The target is a gamma-glutamylcyclotransferase from Paenibacillus. The site is a patch of helices, neighbouring loops and a little strand, where hydrophobic side chains lie among tyrosines and acidic residues. The binder is an antibody Fv.

Target sequence: MISVFVYGTLLVGESNHYVVEPYLLSVTTGAVRGSLYQVGDYPALALPAEPDDERIVIGEWLKVTEEGLSAMDILEDYYGPGQTNEYERVWIRDRNGLHEGWVYIWTDVSGLTEITSGSWKAR

Starting design: VH: QITLKESGPTLVKPTQTLTLTCTFSGFSLSTRGMFVSWIRQPPGKALEWLASINKKDKKFYNPSLKSRLTVTKDTSKNQVVLTMTNMDPVDTATYYCARVYILNLDYWGQGTLVTVSS VL: DIQMTQSPSSLSTSVGDRVTITCRASQDIYKLLAWYQQKPGKAPKLLIYDASILQSGVASRFSGSGSGTDFTFTISSLQPEDVATYFCQQAYIIEATFGQGTKLEIK

Modelled complex:
Amino acid sequence: MISVFVYGTLLVGESNHYVVEPYLLSVTTGAVRGSLYQVGDYPALALPAEPDDERIVIGEWLKVTEEGLSAMDILEDYYGPGQTNEYERVWIRDRNGLHEGWVYIWTDVSGLTEITSGSWKAR
Amino acid sequence: QITLKESGPTLVKPTQTLTLTCTFSGFSLSTRGMFVSWIRQPPGKALEWLASINKKDKKFYNPSLKSRLTVTKDTSKNQVVLTMTNMDPVDTATYYCARVYILNLDYWGQGTLVTVSS
Amino acid sequence: DIQMTQSPSSLSTSVGDRVTITCRASQDIYKLLAWYQQKPGKAPKLLIYDASILQSGVASRFSGSGSGTDFTFTISSLQPEDVATYFCQQAYIIEATFGQGTKLEIK
Repeated sequence: MISVFVYGTLLVGESNHYVVEPYLLSVTTGAVRGSLYQVGDYPALALPAEPDDERIVIGEWLKVTEEGLSAMDILEDYYGPGQTNEYERVWIRDRNGLHEGWVYIWTDVSGLTEITSGSWKAR
Repeated sequence: QITLKESGPTLVKPTQTLTLTCTFSGFSLSTRGMFVSWIRQPPGKALEWLASINKKDKKFYNPSLKSRLTVTKDTSKNQVVLTMTNMDPVDTATYYCARVYILNLDYWGQGTLVTVSS
Repeated sequence: DIQMTQSPSSLSTSVGDRVTITCRASQDIYKLLAWYQQKPGKAPKLLIYDASILQSGVASRFSGSGSGTDFTFTISSLQPEDVATYFCQQAYIIEATFGQGTKLEIK
């Protein structure tokens, strides 16, 4: 059982949710510290740049099987540590301290437009 | 309708370089999770994966053949090109290109038989 | 790399019979296995992905099962048009590997 925080096209009701749906065990709403950016038709999350950066990204904690994580990795163009990846997969905690797991991030969001609501659905 | 088609020479001599082009339609390599792959099949034998490429120019090669293979793309033409150096008679095979979505090869070209002979 | 071992290498049986083909992976691939049908002179056709999920347009007599390292492909009632070679493929990593194939014939 693997926990993944999603915040974009993998959210319930969004365009790529069907990719994980066969492997999905549970969904819980959540929020993480970070900032959200527009990348064409999908978003990217950046981790807080400073400890006092209090911006929040709204999303969902998906509990999935190993097959589900594998499918999400391929969708996010992540092939492991040290590889050329579009998204990096890192460990993160919910701001409420009750959930933790994986999240896909961009390490460089220079030049991208911020989604200031912190919510893909409310964008 | 999704289609893929292999084109290139059907006969090469030993030591020559093979260049094959996959021209596809009905999908874009810009789709997330999408690859185009090259697979070969010697007559009467198993399928052997050769190379894969995605929209971000991420490339994968069969480790046993890596020194002989190059895969490139031209996204504007919906083309993927395989180059294989130092051809040998054992490389005689049908060469396929195929669409890969989330690691399953869901659409294949018809294949092109390449014979390596003097 | 991930080795795929398929058995039997050939099988001859009668129309209406149940056909079973097995595939073993050299390591745990979870359910990330596909099955292909290849008729003589044709390209392979995807039948099953994720070990058990039928591709759209595939007849319900085809099925698959298994997880981890051991996988089974079944034709519940063999039809004349099912004469083909069948391959498994691990879909766990992009560096695809295939079983050697099972040639299926009708007696």

Every structure and every effect on binding described here is predicted by computation, not measured. Residues are numbered sequentially along each chain, not by an antibody scheme, and binder residues are marked heavy or light. Each variant is compared with the reference, meaning the best design up to that point.

## Variant 1: heavy F60M

Heavy F60M, in CDR-H2, is predicted to be very damaging. In the starting design, heavy Phe60 rests against target Tyr79, a loop residue. Methionine is also hydrophobic, but it replaces a flat ring with a flexible chain, which may fit the tyrosine less well. The variant cannot be placed reliably on the target, so that explanation is tentative. The starting design remains the reference.

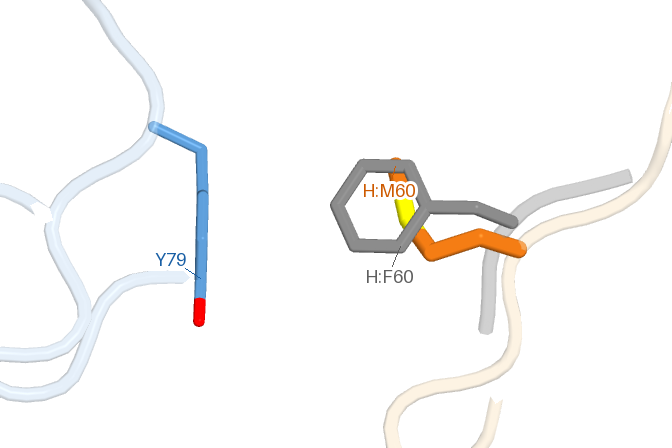
Heavy F60M laid onto the earlier design's pose, with the old side chain in gray, the new one in orange and target Tyr79 in blue. Each close-up shows one of several predicted models, with close polar atoms joined by dashes; the discussion ignores those that don't recur across predictions.

## Variant 2: heavy I102W

With heavy I102W, in CDR-H3, the design ranks far worse. Heavy Ile102 sits against target Ala71, Ile74 and Leu75, a hydrophobic patch on a helix. No trustworthy binding geometry emerges for the tryptophan variant. A reasonable inference is that the indole is too bulky for a space that suits isoleucine, and the edit is dropped.

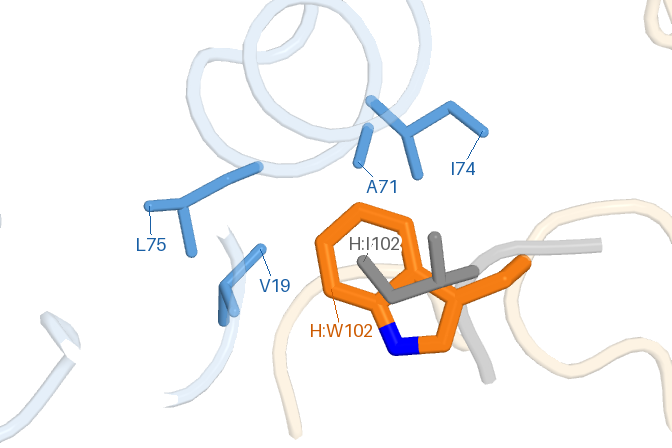
Heavy I102W with target Val19, Ala71, Ile74 and Leu75.

## Variant 3: heavy R32I

Predicted affinity falls sharply with heavy R32I, in CDR-H1. Heavy Arg32 forms a salt bridge with target Glu76, hydrogen bonds to target Thr9 and lies against target Tyr42. Isoleucine is shorter and can supply neither the charge nor the side-chain hydrogen bond. That probably accounts for the result, although the modelled complex is too uncertain to show new contacts. Arginine stays.

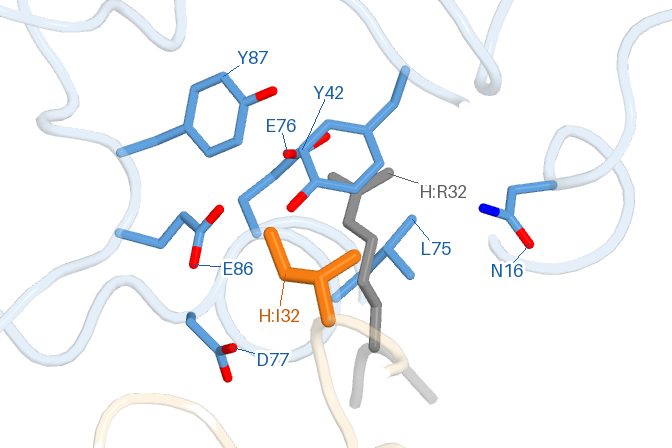
Heavy R32I among target residues including Tyr42, Leu75 and Glu76.

## Variant 4: light I53R

Light I53R, in CDR-L2, is predicted to be advantageous. Light Ile53 has no consistent contact with the target, whereas arginine reaches the backbone of target Pro22 and hydrogen bonds to it. A long side chain tipped with donors suits an exposed carbonyl, so the gain plausibly comes from extending the interface.

Elsewhere, heavy Lys58 gains a hydrogen bond to the backbone of target Thr84, and heavy Asn54 loses its bond to target Tyr79. This variant becomes the reference.

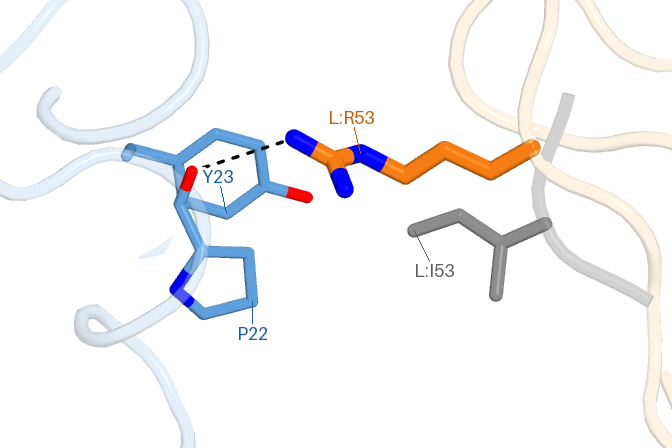
Light I53R beside target Pro22 and Tyr23.

## Variant 5: heavy R32K

Heavy R32K is predicted to destabilize the complex severely. In the current reference, heavy Arg32 engages target Thr9, Tyr42 and Glu76, and also touches target Leu75 and hydrogen bonds to its backbone. With lysine, the placement of the Fv is uncertain.

Since the positive charge is preserved, charge alone appears insufficient. Arginine's longer reach and flat guanidinium group, which donates hydrogen bonds in several directions, are probably what this spot needs. The reference is unchanged.

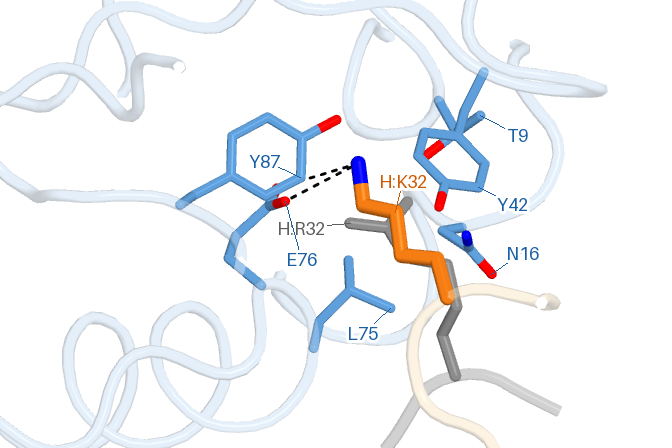
Heavy R32K with nearby target residues including Thr9, Tyr42, Leu75 and Glu76.

## Variant 6: heavy L103M

The CDR-H3 edit heavy L103M ranks far worse and is not kept. Both leucine and methionine lie against target Ile74. Farther away, heavy Asn54 regains its hydrogen bond to target Tyr79, while heavy Lys58 loses its bond to the backbone of target Thr84. These contacts do not explain so large a drop. Leucine's branched shape may simply fit the helix better.

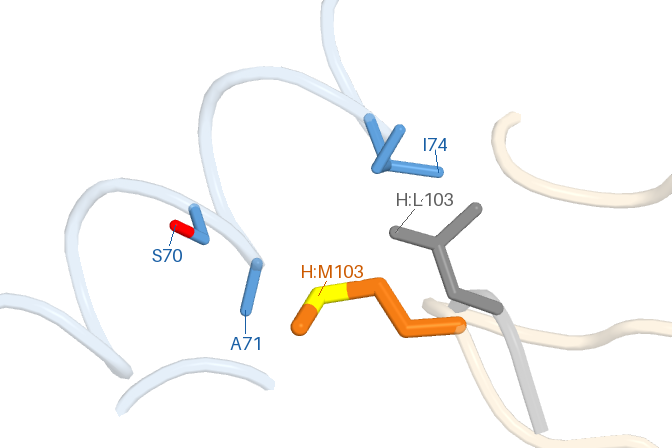
Heavy L103M next to target Ser70, Ala71 and Ile74.

## Variant 7: heavy K55R

Predicted affinity rises with heavy K55R, in CDR-H2. Heavy Lys55 only grazes target Tyr42. Arginine hydrogen bonds to that tyrosine and forms salt bridges with target Asp77 and Glu86. The charge is the same, so the likely advantage is geometric: the broad guanidinium can link acidic loop residues that lysine leaves unengaged.

Heavy Asn54 also recovers its hydrogen bond to target Tyr79, while heavy Arg32 loses its bond to the backbone of target Leu75. The edit joins light I53R in the reference.

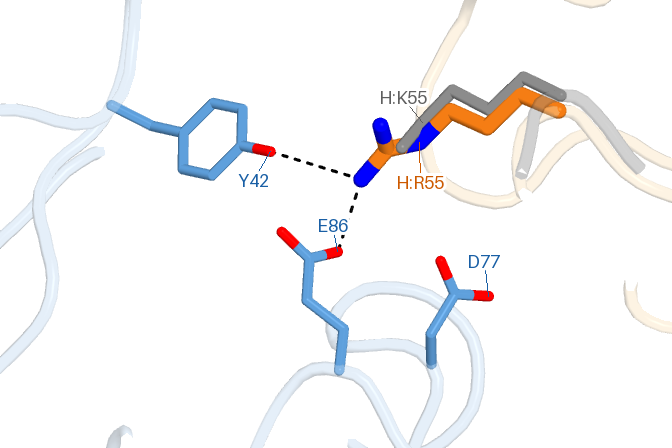
Heavy K55R with target Tyr42, Asp77 and Glu86.

## Variant 8: heavy V100K

Heavy V100K, in CDR-H3, is predicted to stabilize the complex. Valine makes no lasting target contact here, and lysine only brushes target Ile74, so direct contact explains little.

The surrounding packing does shift. Heavy Phe35 picks up target Ile74, heavy Ile102 and Leu103 both leave it, and heavy Leu103 settles against target Ser70 and Ala71. The lysine may act indirectly by changing how the loop sits, and its charge may also suit this acidic target. The edit is carried forward with light I53R and heavy K55R.

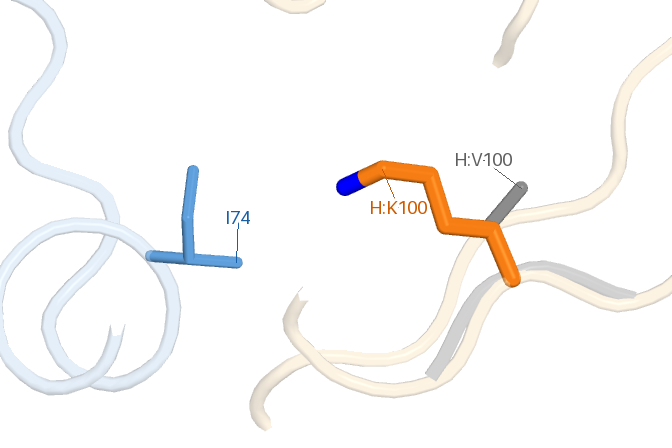
Heavy V100K near target Ile74.

## Variant 9: heavy F35L

Heavy F35L, in CDR-H1, is predicted to be tolerated, ranking about level with the reference. Heavy Phe35 packs against target Ile74 and Tyr79, and the smaller leucine makes only glancing contact with them. The ring's extra packing therefore seems to contribute little in this background. With no clear gain, the reference keeps phenylalanine.

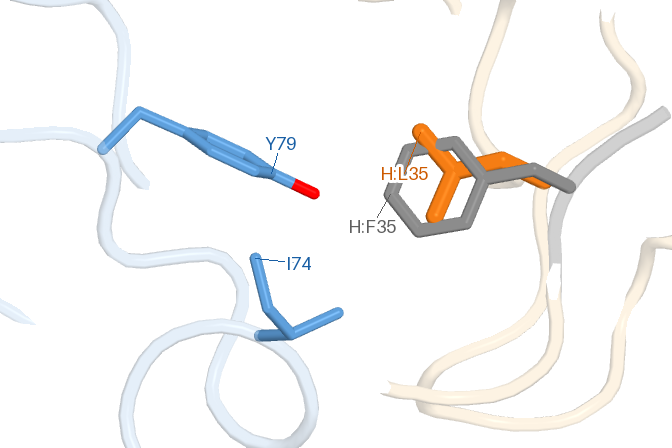
Heavy F35L with target Ile74 and Tyr79.

## Variant 10: heavy K58N

Predicted affinity is essentially unchanged by heavy K58N, in CDR-H2. Heavy Lys58 lies along target Tyr79 and, in this reference, hydrogen bonds to target Gln83. Asparagine keeps the tyrosine contact and bonds to the backbone of target Thr84 instead. This looks like an even trade, suggesting that the position does not require a positive charge. Lysine is retained.

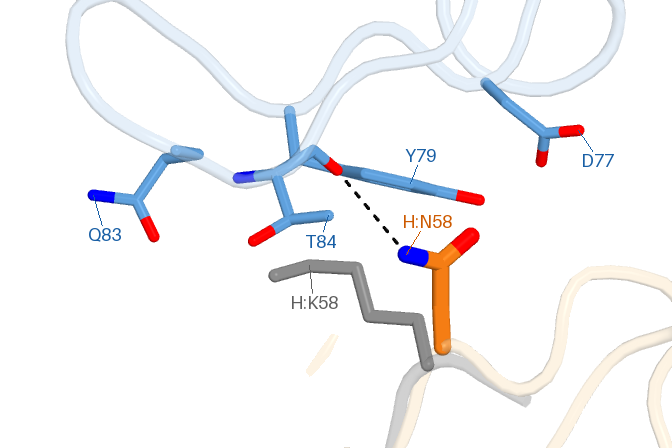
Heavy K58N among target Asp77, Tyr79, Gln83 and Thr84.

## Variant 11: heavy F60I

Heavy F60I ranks about the same as the reference and is not adopted. Where phenylalanine rests on target Tyr79, isoleucine hardly reaches it. Heavy Phe35 also loses contact with target Ile74, and heavy Arg55 loses its salt bridge to target Asp77.

An aromatic ring thus appears dispensable here, so its loss cannot be the whole explanation for heavy F60M. A branched side chain may suit the position better than methionine, or the edits adopted since may make the interface more forgiving. The two variants have different backgrounds, so these possibilities cannot be separated.

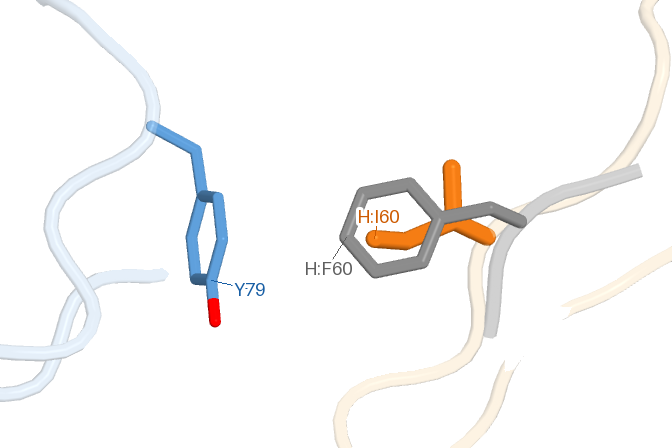
Heavy F60I beside target Tyr79.

## Variant 12: heavy R32E

Heavy R32E is predicted to be highly damaging. Arginine's contacts with target Thr9, Tyr42, Leu75 and Glu76 give way to a hydrogen bond from glutamate to target Asn16. Reversing the charge removes the salt bridge and probably adds repulsion from target Glu76.

Heavy Arg55 also loses its hydrogen bond to target Tyr42. Heavy Lys56 gains a salt bridge with target Glu86 and heavy Ile102 returns to target Ile74, but these evidently do not compensate. The edit is discarded.

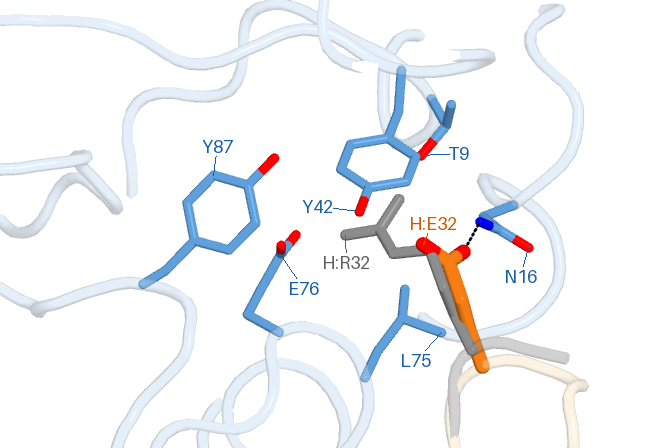
Heavy R32E with target residues including Thr9, Asn16, Tyr42 and Glu76.

## Variant 13: light K31Y

With light K31Y, in CDR-L1, predicted affinity falls steeply. Light Lys31 lies against target Glu67 and hydrogen bonds to it through its own backbone. Tyrosine could in principle keep a backbone bond, but the variant yields no dependable model of the complex. Losing a positive charge beside the glutamate, or crowding the spot with a ring, could be responsible. Lysine stays in place.

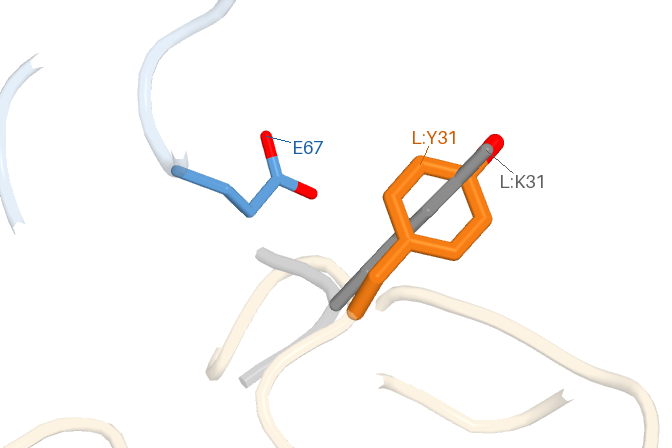
Light K31Y next to target Glu67.

## Variant 14: heavy R32Y

Heavy R32Y ranks far worse than the reference. Tyrosine preserves the packing against target Tyr42 but gives up arginine's contacts with target Thr9, Leu75 and Glu76. Heavy Arg55 again loses its bond to target Tyr42, and heavy Ile102 again picks up target Ile74.

A large, hydrogen-bonding side chain is apparently not enough. Together with isoleucine, lysine and glutamate, this suggests that the position depends on arginine's combination of charge, reach and shape. Arginine is kept.

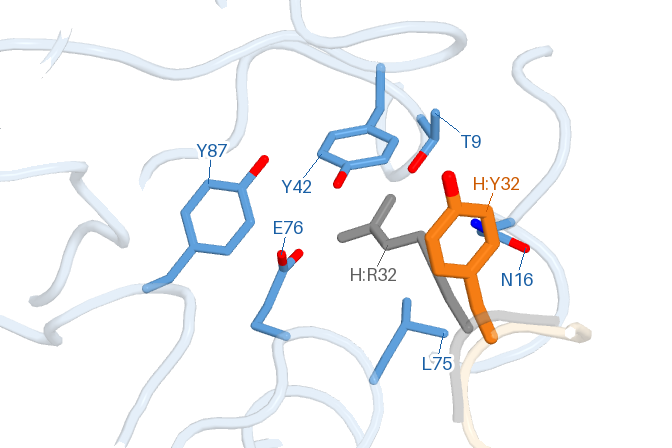
Heavy R32Y among target residues including Thr9, Tyr42, Leu75 and Glu76.

## Variant 15: heavy K100R

Heavy K100R is predicted to be tolerated, with no clear change in rank. Lysine's faint contact with target Ile74 disappears, and arginine finds no regular partner on the target. This fits an indirect role for the position, which either long, positive side chain could fill. The reference retains lysine.

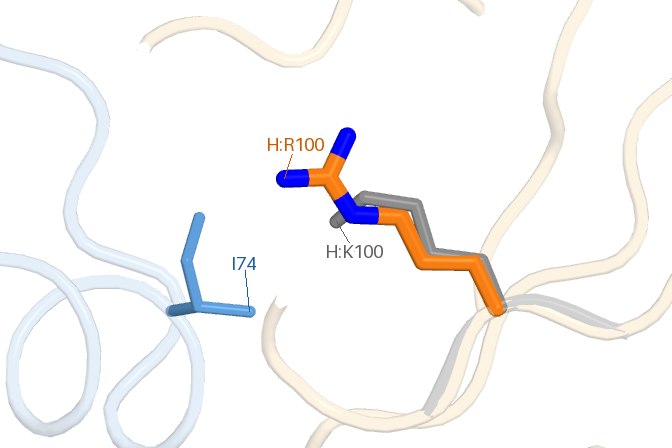
Heavy K100R near target Ile74.

## Variant 16: light L32H

Light L32H, in CDR-L1, is predicted to destabilize the complex. Light Leu32 sits against target Glu67. Histidine keeps that contact and adds hydrogen bonds to target Glu66 and Ser70, so the contacts alone do not explain the decline. One possibility is that the new bonds fail to repay the cost of stripping water from polar groups. The edit is not carried forward.

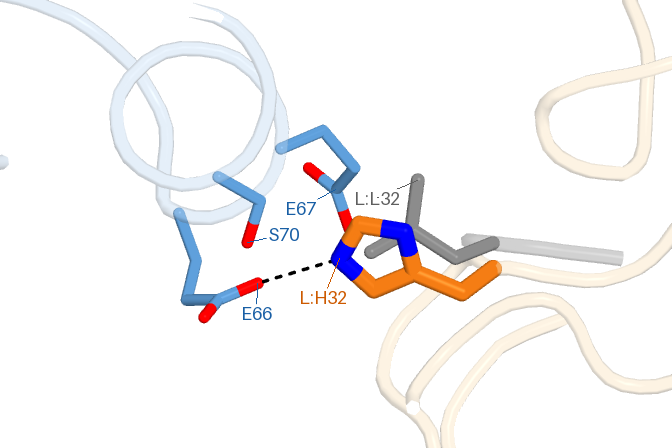
Light L32H with target Glu66, Glu67 and Ser70.

## The final design

The best design overall is variant 8, which combines light I53R, heavy K55R and heavy V100K. It ranks far better than the starting design, and its interface is predicted with confidence.

Final sequence: VH: QITLKESGPTLVKPTQTLTLTCTFSGFSLSTRGMFVSWIRQPPGKALEWLASINRKDKKFYNPSLKSRLTVTKDTSKNQVVLTMTNMDPVDTATYYCARKYILNLDYWGQGTLVTVSS VL: DIQMTQSPSSLSTSVGDRVTITCRASQDIYKLLAWYQQKPGKAPKLLIYDASRLQSGVASRFSGSGSGTDFTFTISSLQPEDVATYFCQQAYIIEATFGQGTKLEIK

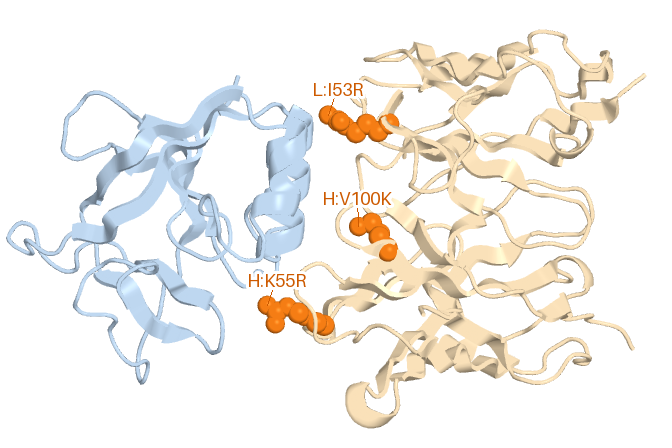
The whole final complex, with the target in pale blue, the binder in pale orange and the side chains that differ from the start as orange spheres.

## What this target wants from a binder

The predictions favor arginine facing the acidic part of the site: heavy Arg32 at target Glu76, and heavy Arg55 at target Asp77 and Glu86, both also touching target Tyr42. Lysine ranks below arginine at both positions. Light Arg53 extends the interface to the backbone of target Pro22, near the hydrogen bonds from light Asp50 to target Tyr23 and from heavy Tyr101 to target Tyr18, which no variant tests.

Along the helix running from target Glu66 to Leu75, the favored side chains are branched and aliphatic at heavy Ile102, heavy Leu103 and light Leu32, with light Lys31 beside target Glu67. Heavy position 100 does about equally well with lysine or arginine despite little direct contact. The region around target Tyr79 is more permissive in the final background, where heavy Leu35, Asn58 and Ile60 are each tolerated individually.

The predictions argue against replacing heavy Arg32, putting a bulky ring at heavy 102 or light 31, or using histidine at light 32. They also disfavor methionine at heavy 103 and, at least in the starting background, at heavy 60. On this surface, neither a conservative-looking edit nor an added hydrogen bond guarantees that predicted affinity holds.